Target, a DUF3489 domain-containing protein from Terricaulis silvestris: MAKQTAKQRKTPPKSPSSKLDQIVTALRARKGATIGQLVTLTGWQAHSVRGAMSGALKKQRGFTITSTKSGSERVYKIEGAR

Starting antibody Fv: VH: QVQLQESGPGLVAPSQSLSITCTVSGFSLTDYYINWVRQPPGKGLEWLGMINSNGKTDYNSALKSRLSISKDNSKSQVFLKMNSLHTDDTARYYCARETQLATAYWGQGTTLTVSS VL: DIVLTQSPASLSASVGETVTITCRASGNILFWLAWYQQKQGKSPQLLVYSASQLADGVPSRFSGSGSGTQYSLKINSLQPEDFGSYYCQHDLYYPATFGGGTKLEIK

Predicted complex (target, then binder):
Amino acid sequence: MAKQTAKQRKTPPKSPSSKLDQIVTALRARKGATIGQLVTLTGWQAHSVRGAMSGALKKQRGFTITSTKSGSERVYKIEGAR
Amino acid sequence: QVQLQESGPGLVAPSQSLSITCTVSGFSLTDYYINWVRQPPGKGLEWLGMINSNGKTDYNSALKSRLSISKDNSKSQVFLKMNSLHTDDTARYYCARETQLATAYWGQGTTLTVSS
Amino acid sequence: DIVLTQSPASLSASVGETVTITCRASGNILFWLAWYQQKQGKSPQLLVYSASQLADGVPSRFSGSGSGTQYSLKINSLQPEDFGSYYCQHDLYYPATFGGGTKLEIK
Repeated sequence: MAKQTAKQRKTPPKSPSSKLDQIVTALRARKGATIGQLVTLTGWQAHSVRGAMSGALKKQRGFTITSTKSGSERVYKIEGAR
Repeated sequence: QVQLQESGPGLVAPSQSLSITCTVSGFSLTDYYINWVRQPPGKGLEWLGMINSNGKTDYNSALKSRLSISKDNSKSQVFLKMNSLHTDDTARYYCARETQLATAYWGQGTTLTVSS
Repeated sequence: DIVLTQSPASLSASVGETVTITCRASGNILFWLAWYQQKQGKSPQLLVYSASQLADGVPSRFSGSGSGTQYSLKINSLQPEDFGSYYCQHDLYYPATFGGGTKLEIK
């Protein structure tokens, strides 16, 4: 439970949230996200999105990420997300 | 060819229960999510709930205590049940096929009138 | 729950005009926003998904834009068949709520 919270960043230019934080937002939402949606969201290549999920999210932040099928798409979610 | 068809009772009394069946063809319920949406006469669209490919559901927060969605994959049927009907539940009820990207296939809807 | 506020609620325009309908979300929905057209007595039909992607068969005079909390549907060179109601819907979260709708009447 404590691992759900990312560290607060203090400085804000008028830029959007970091791309990693946007990935977390999409995956914590109850609908979740496909790799393709995360590619569109970040502008990253698919392998970088997958790497961020396995490294930064799973290993560093401690999230558990699950998936389910929706049509021809696989939808990823952070476990316990609402 | 993808098709969805709703069927229901048409007219029910207040305090009774509603059961509407969505029969689908051209795809498997184990591969797609089904949404339920209603529209009162002359009013906008209201999302009611969904059932995903694995049978997990989510519901409209205001109606959750009265709604139940279930399915029978082998019969290609999805069921919407609603208890304790009010006249405000008078609407056209739709089922629609969702993927993560889009909801592009809708049934033609079935009208429910709740009246004494 | 995310609330979508559409404006205007109704609108009259002449054939050939360009109109814009807006949808404002009460929270960030990234770009998980769809637009639907509904003609009298018919089921809704998908026009735009993912904020800006046209659904198959939708004329190119329709376009969607936006991200975050602000979204628009633009219809260039209105045709008589474009009258009806238009709804936005988000689907980042459940419940996947709809906007209140915009009724477009052709003069």

The site centers on the target loop A29, R30, K31, G32, A33 and T34, flanked by helical residues Q22, T25, A26, R28, Q37 and L41 and strand residues T68, S70, E73, V75 and K77. Binder residues carry the prefix H: (heavy) or L: (light) and are numbered sequentially along each chain; target residues have no prefix. All structures and outcomes are computed rather than measured, and real binding may differ. Each variant is compared with its parent, the best design so far.

The first variant is H:D31S/L:L30F/L:D91E. In the parent, H:D31 forms a backbone hydrogen bond with G71, L:L30 lies against T25, A26 and L41, and L:D91 forms a salt bridge with K31. With these substitutions, predicted affinity decreases. The G71 bond disappears, L:F30 trades A26 for Q22, and L:E91 touches K31 without the salt bridge. Losing that charge pair may matter, but the effects cannot be separated.

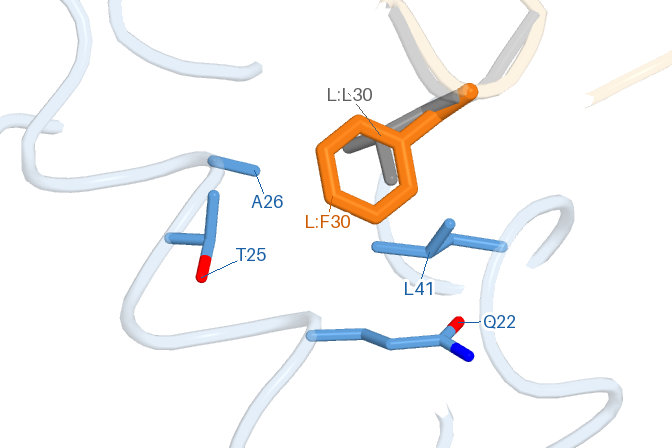
L:L30F with Q22, T25, A26 and L41; the old side chain is gray, the new one orange and target residues blue. The close-ups each come from a single predicted structure, whose polar contacts are dashed; some don't hold up in repeat predictions, and the text doesn't count them.

H:L101K puts a charge in CDR-H3 where leucine contacts Q37. Modeled affinity is similar to that of the parent, which is retained. The lysine only grazes K31, while H:Q100 and L:L92 gain backbone hydrogen bonds to K31 and R30, respectively. The side chain here probably contributes little.

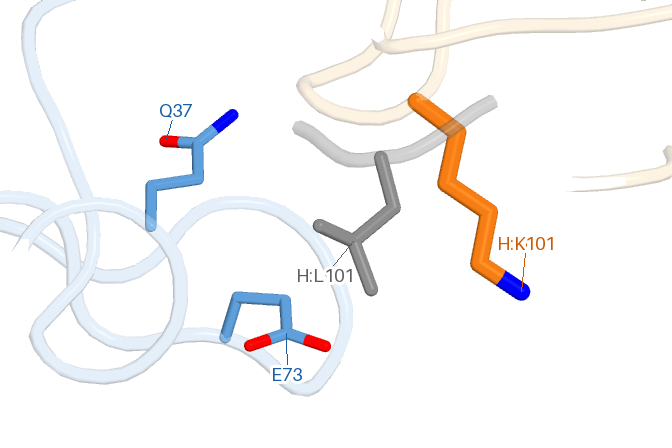
H:L101K with target residues Q37 and E73.

H:D31S/L:Y93F alters the CDR-H1 residue bonded to G71 and a CDR-L3 tyrosine resting on A29. Predicted binding improves, and this variant becomes the parent. Both contacts persist, and the H:Q100 backbone gains a hydrogen bond to K31. A less polar ring may suit the methyl group of A29, although neither substitution is tested alone.

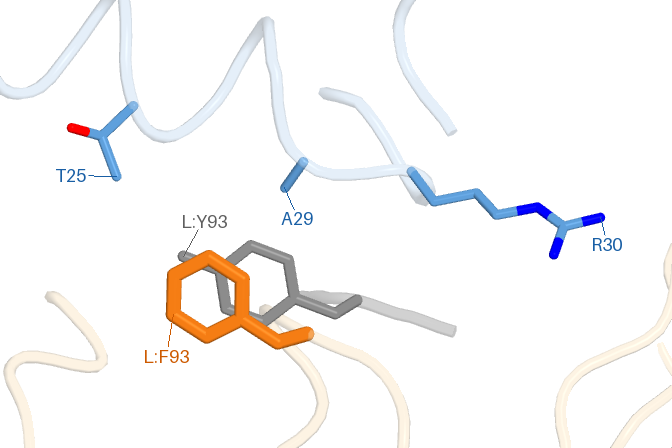
L:Y93F with target residues T25, A29 and R30.

H:S31A/L:L92I replaces the serine now bonded to G71 and a CDR-L3 leucine touching A29. In the model, the pair severely impairs binding. H:A31 has no stable contact, H:L101 leaves Q37, and L:I92 exchanges A29 packing for a backbone hydrogen bond with R30. Isoleucine branches closer to the backbone than leucine and may fit poorly here.

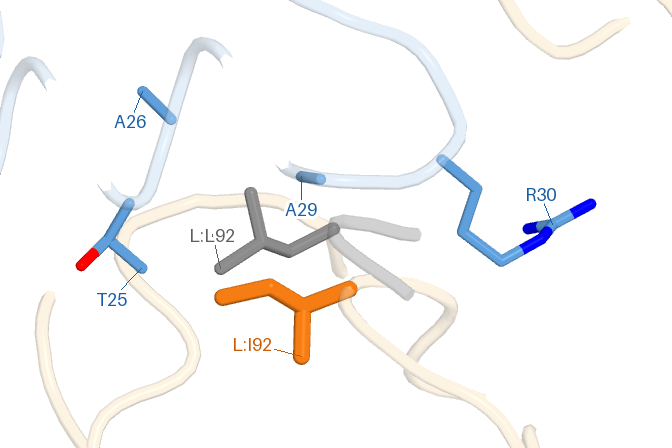
L:L92I with target residues T25, A26, A29 and R30.

H:K56R/H:D58A/H:Q100M changes two heavy-chain loops. In CDR-H2, H:K56 touches R30 and H:D58 forms a salt bridge with it; in CDR-H3, H:Q100 hydrogen-bonds to K31, G32 and Q37 and contacts T34 and V75. Carrying these substitutions, the Fv is expected to bind worse than the parent. Both CDR-H2 positions disengage, and methionine keeps much of the packing but loses the G32 and Q37 bonds. Lost polar interactions in either loop could be responsible.

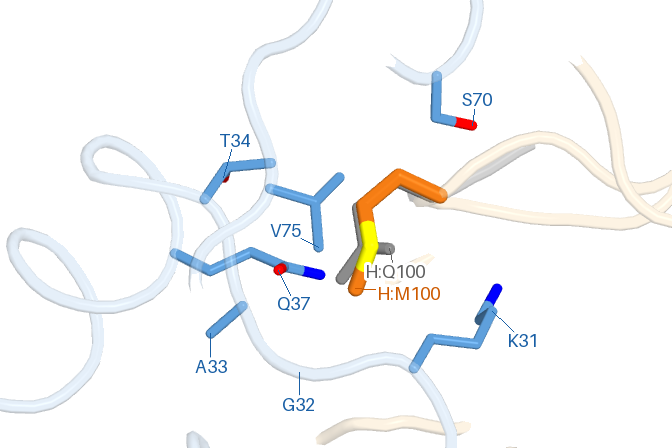
H:Q100M with target residues including K31, G32, T34, Q37 and V75.

L:L92I alone again replaces the leucine lying against A29. In this case, predicted affinity falls sharply. Isoleucine once more bonds to the R30 backbone and gives up A29, while L:F31 loses T40. This substitution is thus sufficient for a large penalty, probably because side-chain shape matters here as well as hydrophobicity.

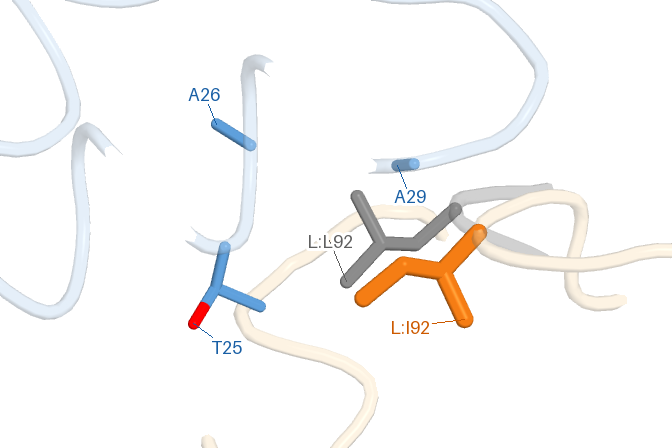
L:L92I with target residues T25, A26 and A29.

H:Q100P/L:L30G/L:F31L replaces the hydrogen-bonding glutamine and two CDR-L1 residues: L:L30, which contacts Q22, A26 and L41, and L:F31, which contacts Q37, T40 and L41. Computed affinity is far below the parent's. The Fv cannot be placed reliably, so its contacts are unknown. Proline lacks hydrogen-bond donors and glycine lacks a side chain, so both chains may lose support at once.

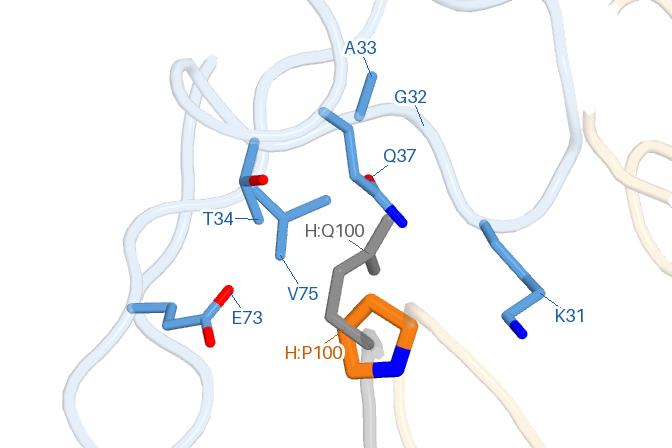
H:Q100P with target residues including K31, G32, T34, Q37 and V75.

H:Q100V/L:W32G/L:F93Y alters the same glutamine, the CDR-L1 tryptophan against A26 and Q37, and the ring on A29. Predicted binding worsens greatly. Again, no reliable binding geometry emerges. Removing the large indole plausibly leaves a gap, but the other substitutions may contribute.

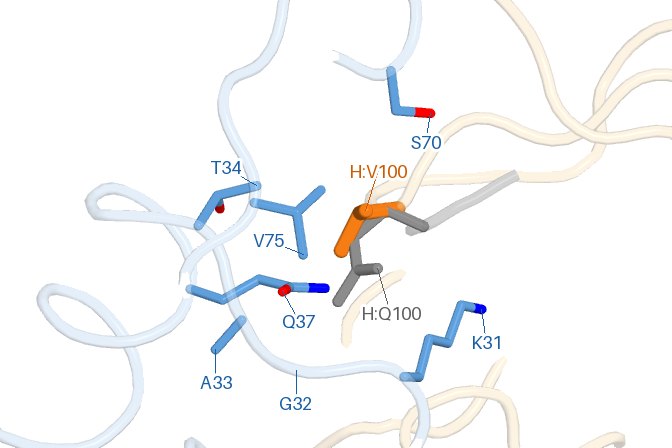
H:Q100V with target residues including K31, T34, Q37, S70 and V75.

L:Y94L replaces a CDR-L3 tyrosine that lies along R30. As modeled, it impairs binding. Leucine still touches R30, but that arginine switches its salt bridge from H:D58 to H:E98, and L:F93 loses A29. A flat ring may support the arginine better than a branched aliphatic group does.

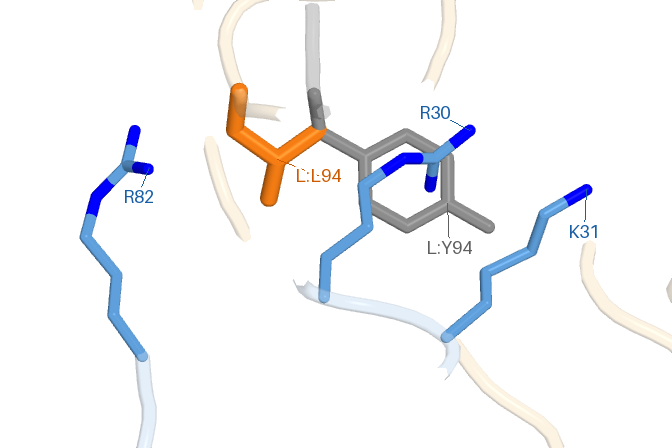
L:Y94L with target residues R30, K31 and R82.

H:S31D/L:W32Y/L:A96L restores aspartate at the position bonded to G71, replaces the tryptophan on A26 and Q37, and enlarges a CDR-L3 alanine with no stable contact. This Fv is predicted to bind better and becomes the parent. L:Y32 hydrogen-bonds to the backbones of A26 and G32 and touches A29, while L:L96 reaches R30. The pose shifts: H:D31 and H:Y32 leave G71, H:E98 replaces H:D58 as the salt-bridge partner of R30, and L:S50 bonds to Q37. The new hydroxyl and the added packing may both help.

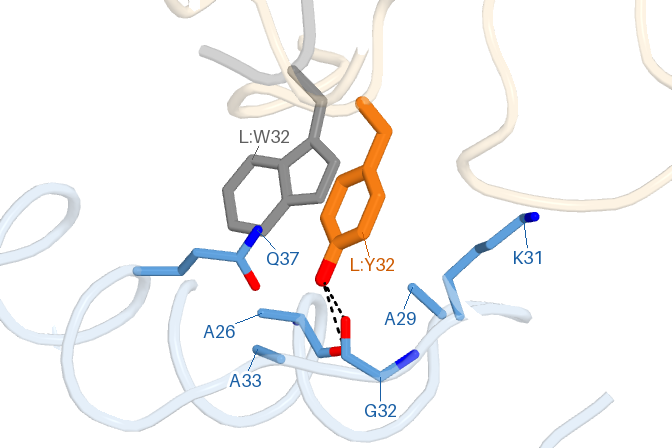
L:W32Y with target residues including A26, A29, G32 and Q37.

L:Y32V replaces the tyrosine that now engages A26, A29 and G32. With valine here, affinity is expected to drop steeply. The short side chain makes no lasting contact, and L:L30 loses Q22; a new salt bridge from L:D91 to R30 does not compensate. The position appears to need enough reach to meet the target backbone.

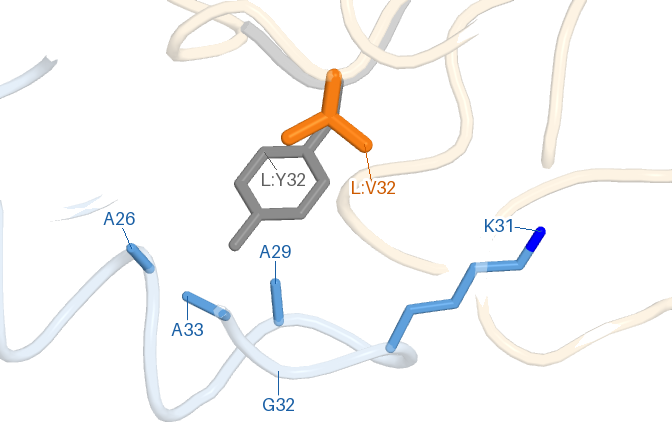
L:Y32V with target residues including A26, A29 and G32.

H:D31S/H:Q100I/L:Y32F changes an aspartate without stable contacts, a glutamine now only brushing K31, S70 and V75, and the same tyrosine. Modeled affinity is lower than the parent's. H:I100 rests against S70 and V75, and L:F32 preserves the ring packing but loses the hydrogen bonds. This suggests a role for the hydroxyl, though its removal is not isolated.

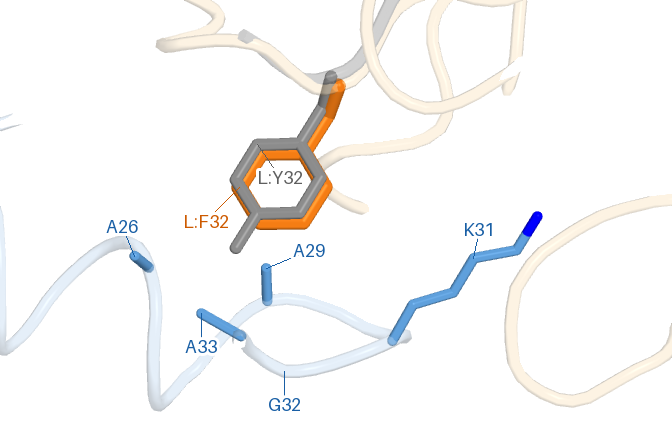
L:Y32F with target residues including A26, A29 and G32.

H:Y33W enlarges a CDR-H1 tyrosine that has no persistent target contact in the parent. Computed binding improves, and the substitution is carried forward. Tryptophan lies against R30 and K31. Its larger ring system probably spans a distance that tyrosine cannot, and aromatic faces are favorable partners for long cationic side chains.

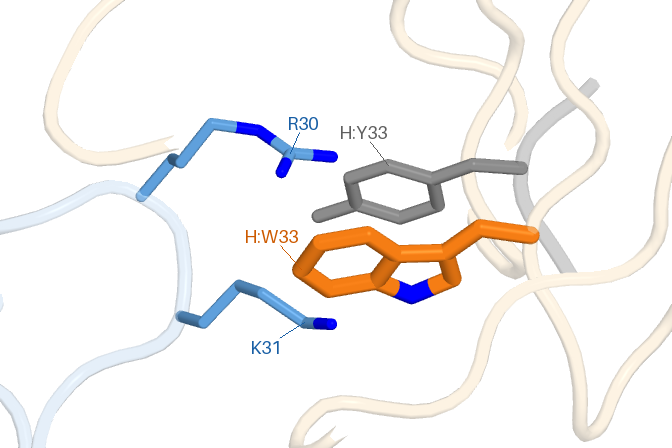
H:Y33W with target residues R30 and K31.

H:L101T alters a residue whose backbone now hydrogen-bonds to K31. In the model, it leaves binding about the same, and the parent is kept. Threonine makes only marginal contact with K31, and L:L92 gains T25. Together with H:L101K, this suggests a tolerant position.

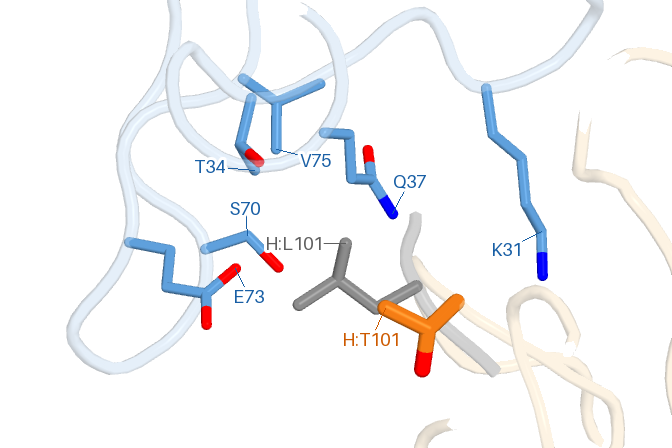
H:L101T with target residues including K31, T34, Q37 and V75.

L:F31L/L:Y32L removes adjacent aromatic rings, the first against Q37 and L41, the second bonded to A26 and G32. The resulting Fv is predicted to bind worse than the parent. L:L31 contacts T40 and L41, but L:L32 only skims A29 and Q37. H:W33 also loses R30, and L:S50 loses its bond to Q37. Loss of the tyrosine is a likely contributor, consistent with L:Y32V.

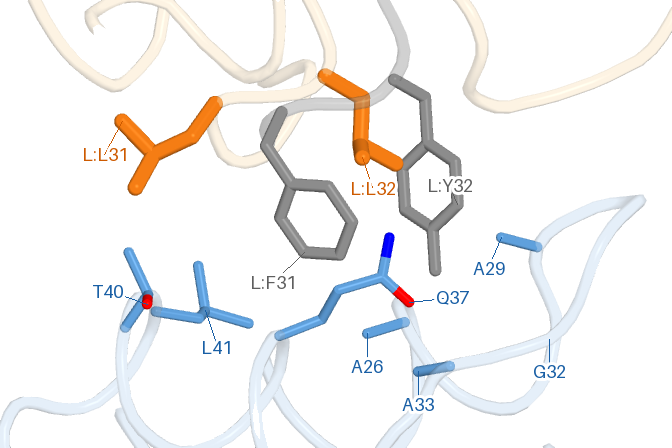
L:F31L/L:Y32L with target residues including A26, A29, G32, Q37, T40 and L41.

L:L96R introduces a positive charge where leucine meets R30. With this substitution, predicted affinity decreases greatly. The new arginine finds no stable target contact, and L:L92 loses both its A29 packing and its backbone bond with R30. Repulsion from R30, added bulk or both may disturb CDR-L3.

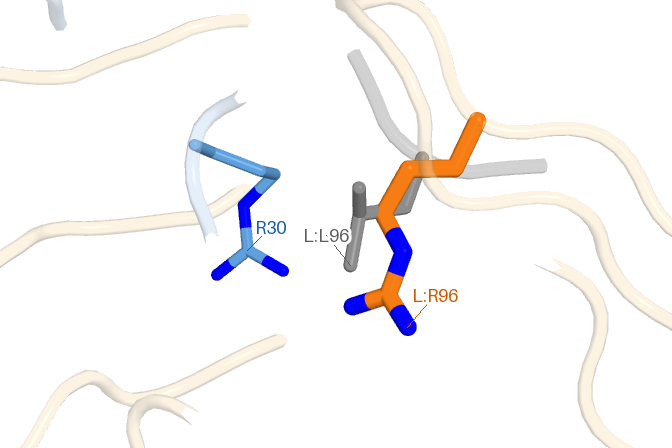
L:L96R with target residue R30.

H:W33F/L:S50T shrinks the ring against R30 and K31 and adds a methyl group to the CDR-L2 serine bonded to Q37. Computed affinity is lower than the parent's. H:F33 scarcely reaches R30, L:T50 grazes Q37 without the hydrogen bond, and H:Q100 loses V75. The result fits a preference for a large ring at H:33, although either substitution could account for it.

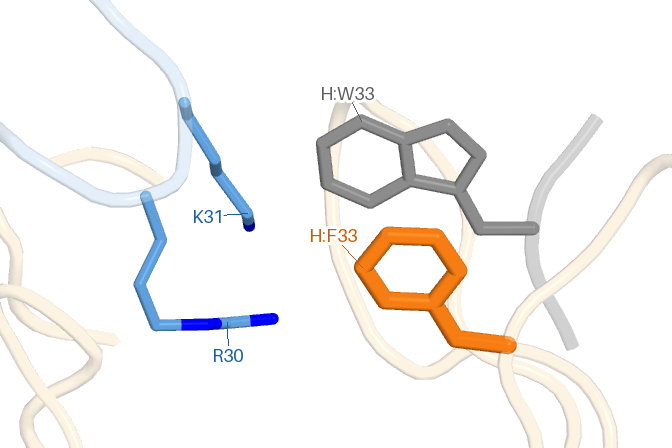
H:W33F with target residues R30 and K31.

The best design overall is H:Y33W/L:W32Y/L:Y93F/L:A96L, with H:D31 back at its original identity. Its interface is modeled with confidence, and it is predicted to bind far better than the starting Fv.

Final sequence: VH: QVQLQESGPGLVAPSQSLSITCTVSGFSLTDYWINWVRQPPGKGLEWLGMINSNGKTDYNSALKSRLSISKDNSKSQVFLKMNSLHTDDTARYYCARETQLATAYWGQGTTLTVSS VL: DIVLTQSPASLSASVGETVTITCRASGNILFYLAWYQQKQGKSPQLLVYSASQLADGVPSRFSGSGSGTQYSLKINSLQPEDFGSYYCQHDLFYPLTFGGGTKLEIK

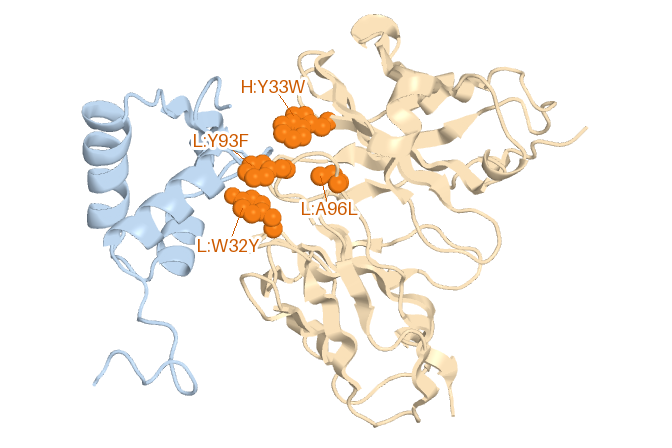
The final complex, with the target pale blue, the binder pale orange and side chains that differ from the start as orange spheres.

The predictions favor a binder that surrounds R30 and K31 with acidic, aromatic and nonpolar side chains. H:E98 pairs with both charges and L:D91 with K31, while H:W33 covers both residues and L:Y94 and L:L96 flank R30. At L:32 they favor tyrosine, whose ring meets A26 and A29 and whose hydroxyl can reach the target backbone. Leucine at L:92 and phenylalanine at L:93 cover A29, L:L30 and L:F31 supply hydrophobic contact with the helices, and the small, polar L:S50 bonds to Q37. H:101 accepts lysine or threonine with little predicted change.

Single substitutions argue against isoleucine at L:92, valine at L:32, arginine at L:96 and, less strongly, leucine at L:94. Nonpolar replacements for H:Q100, glycines in CDR-L1 and glutamate at L:91 also appear only in variants with weaker predicted binding, but always alongside other substitutions, so their individual costs remain uncertain.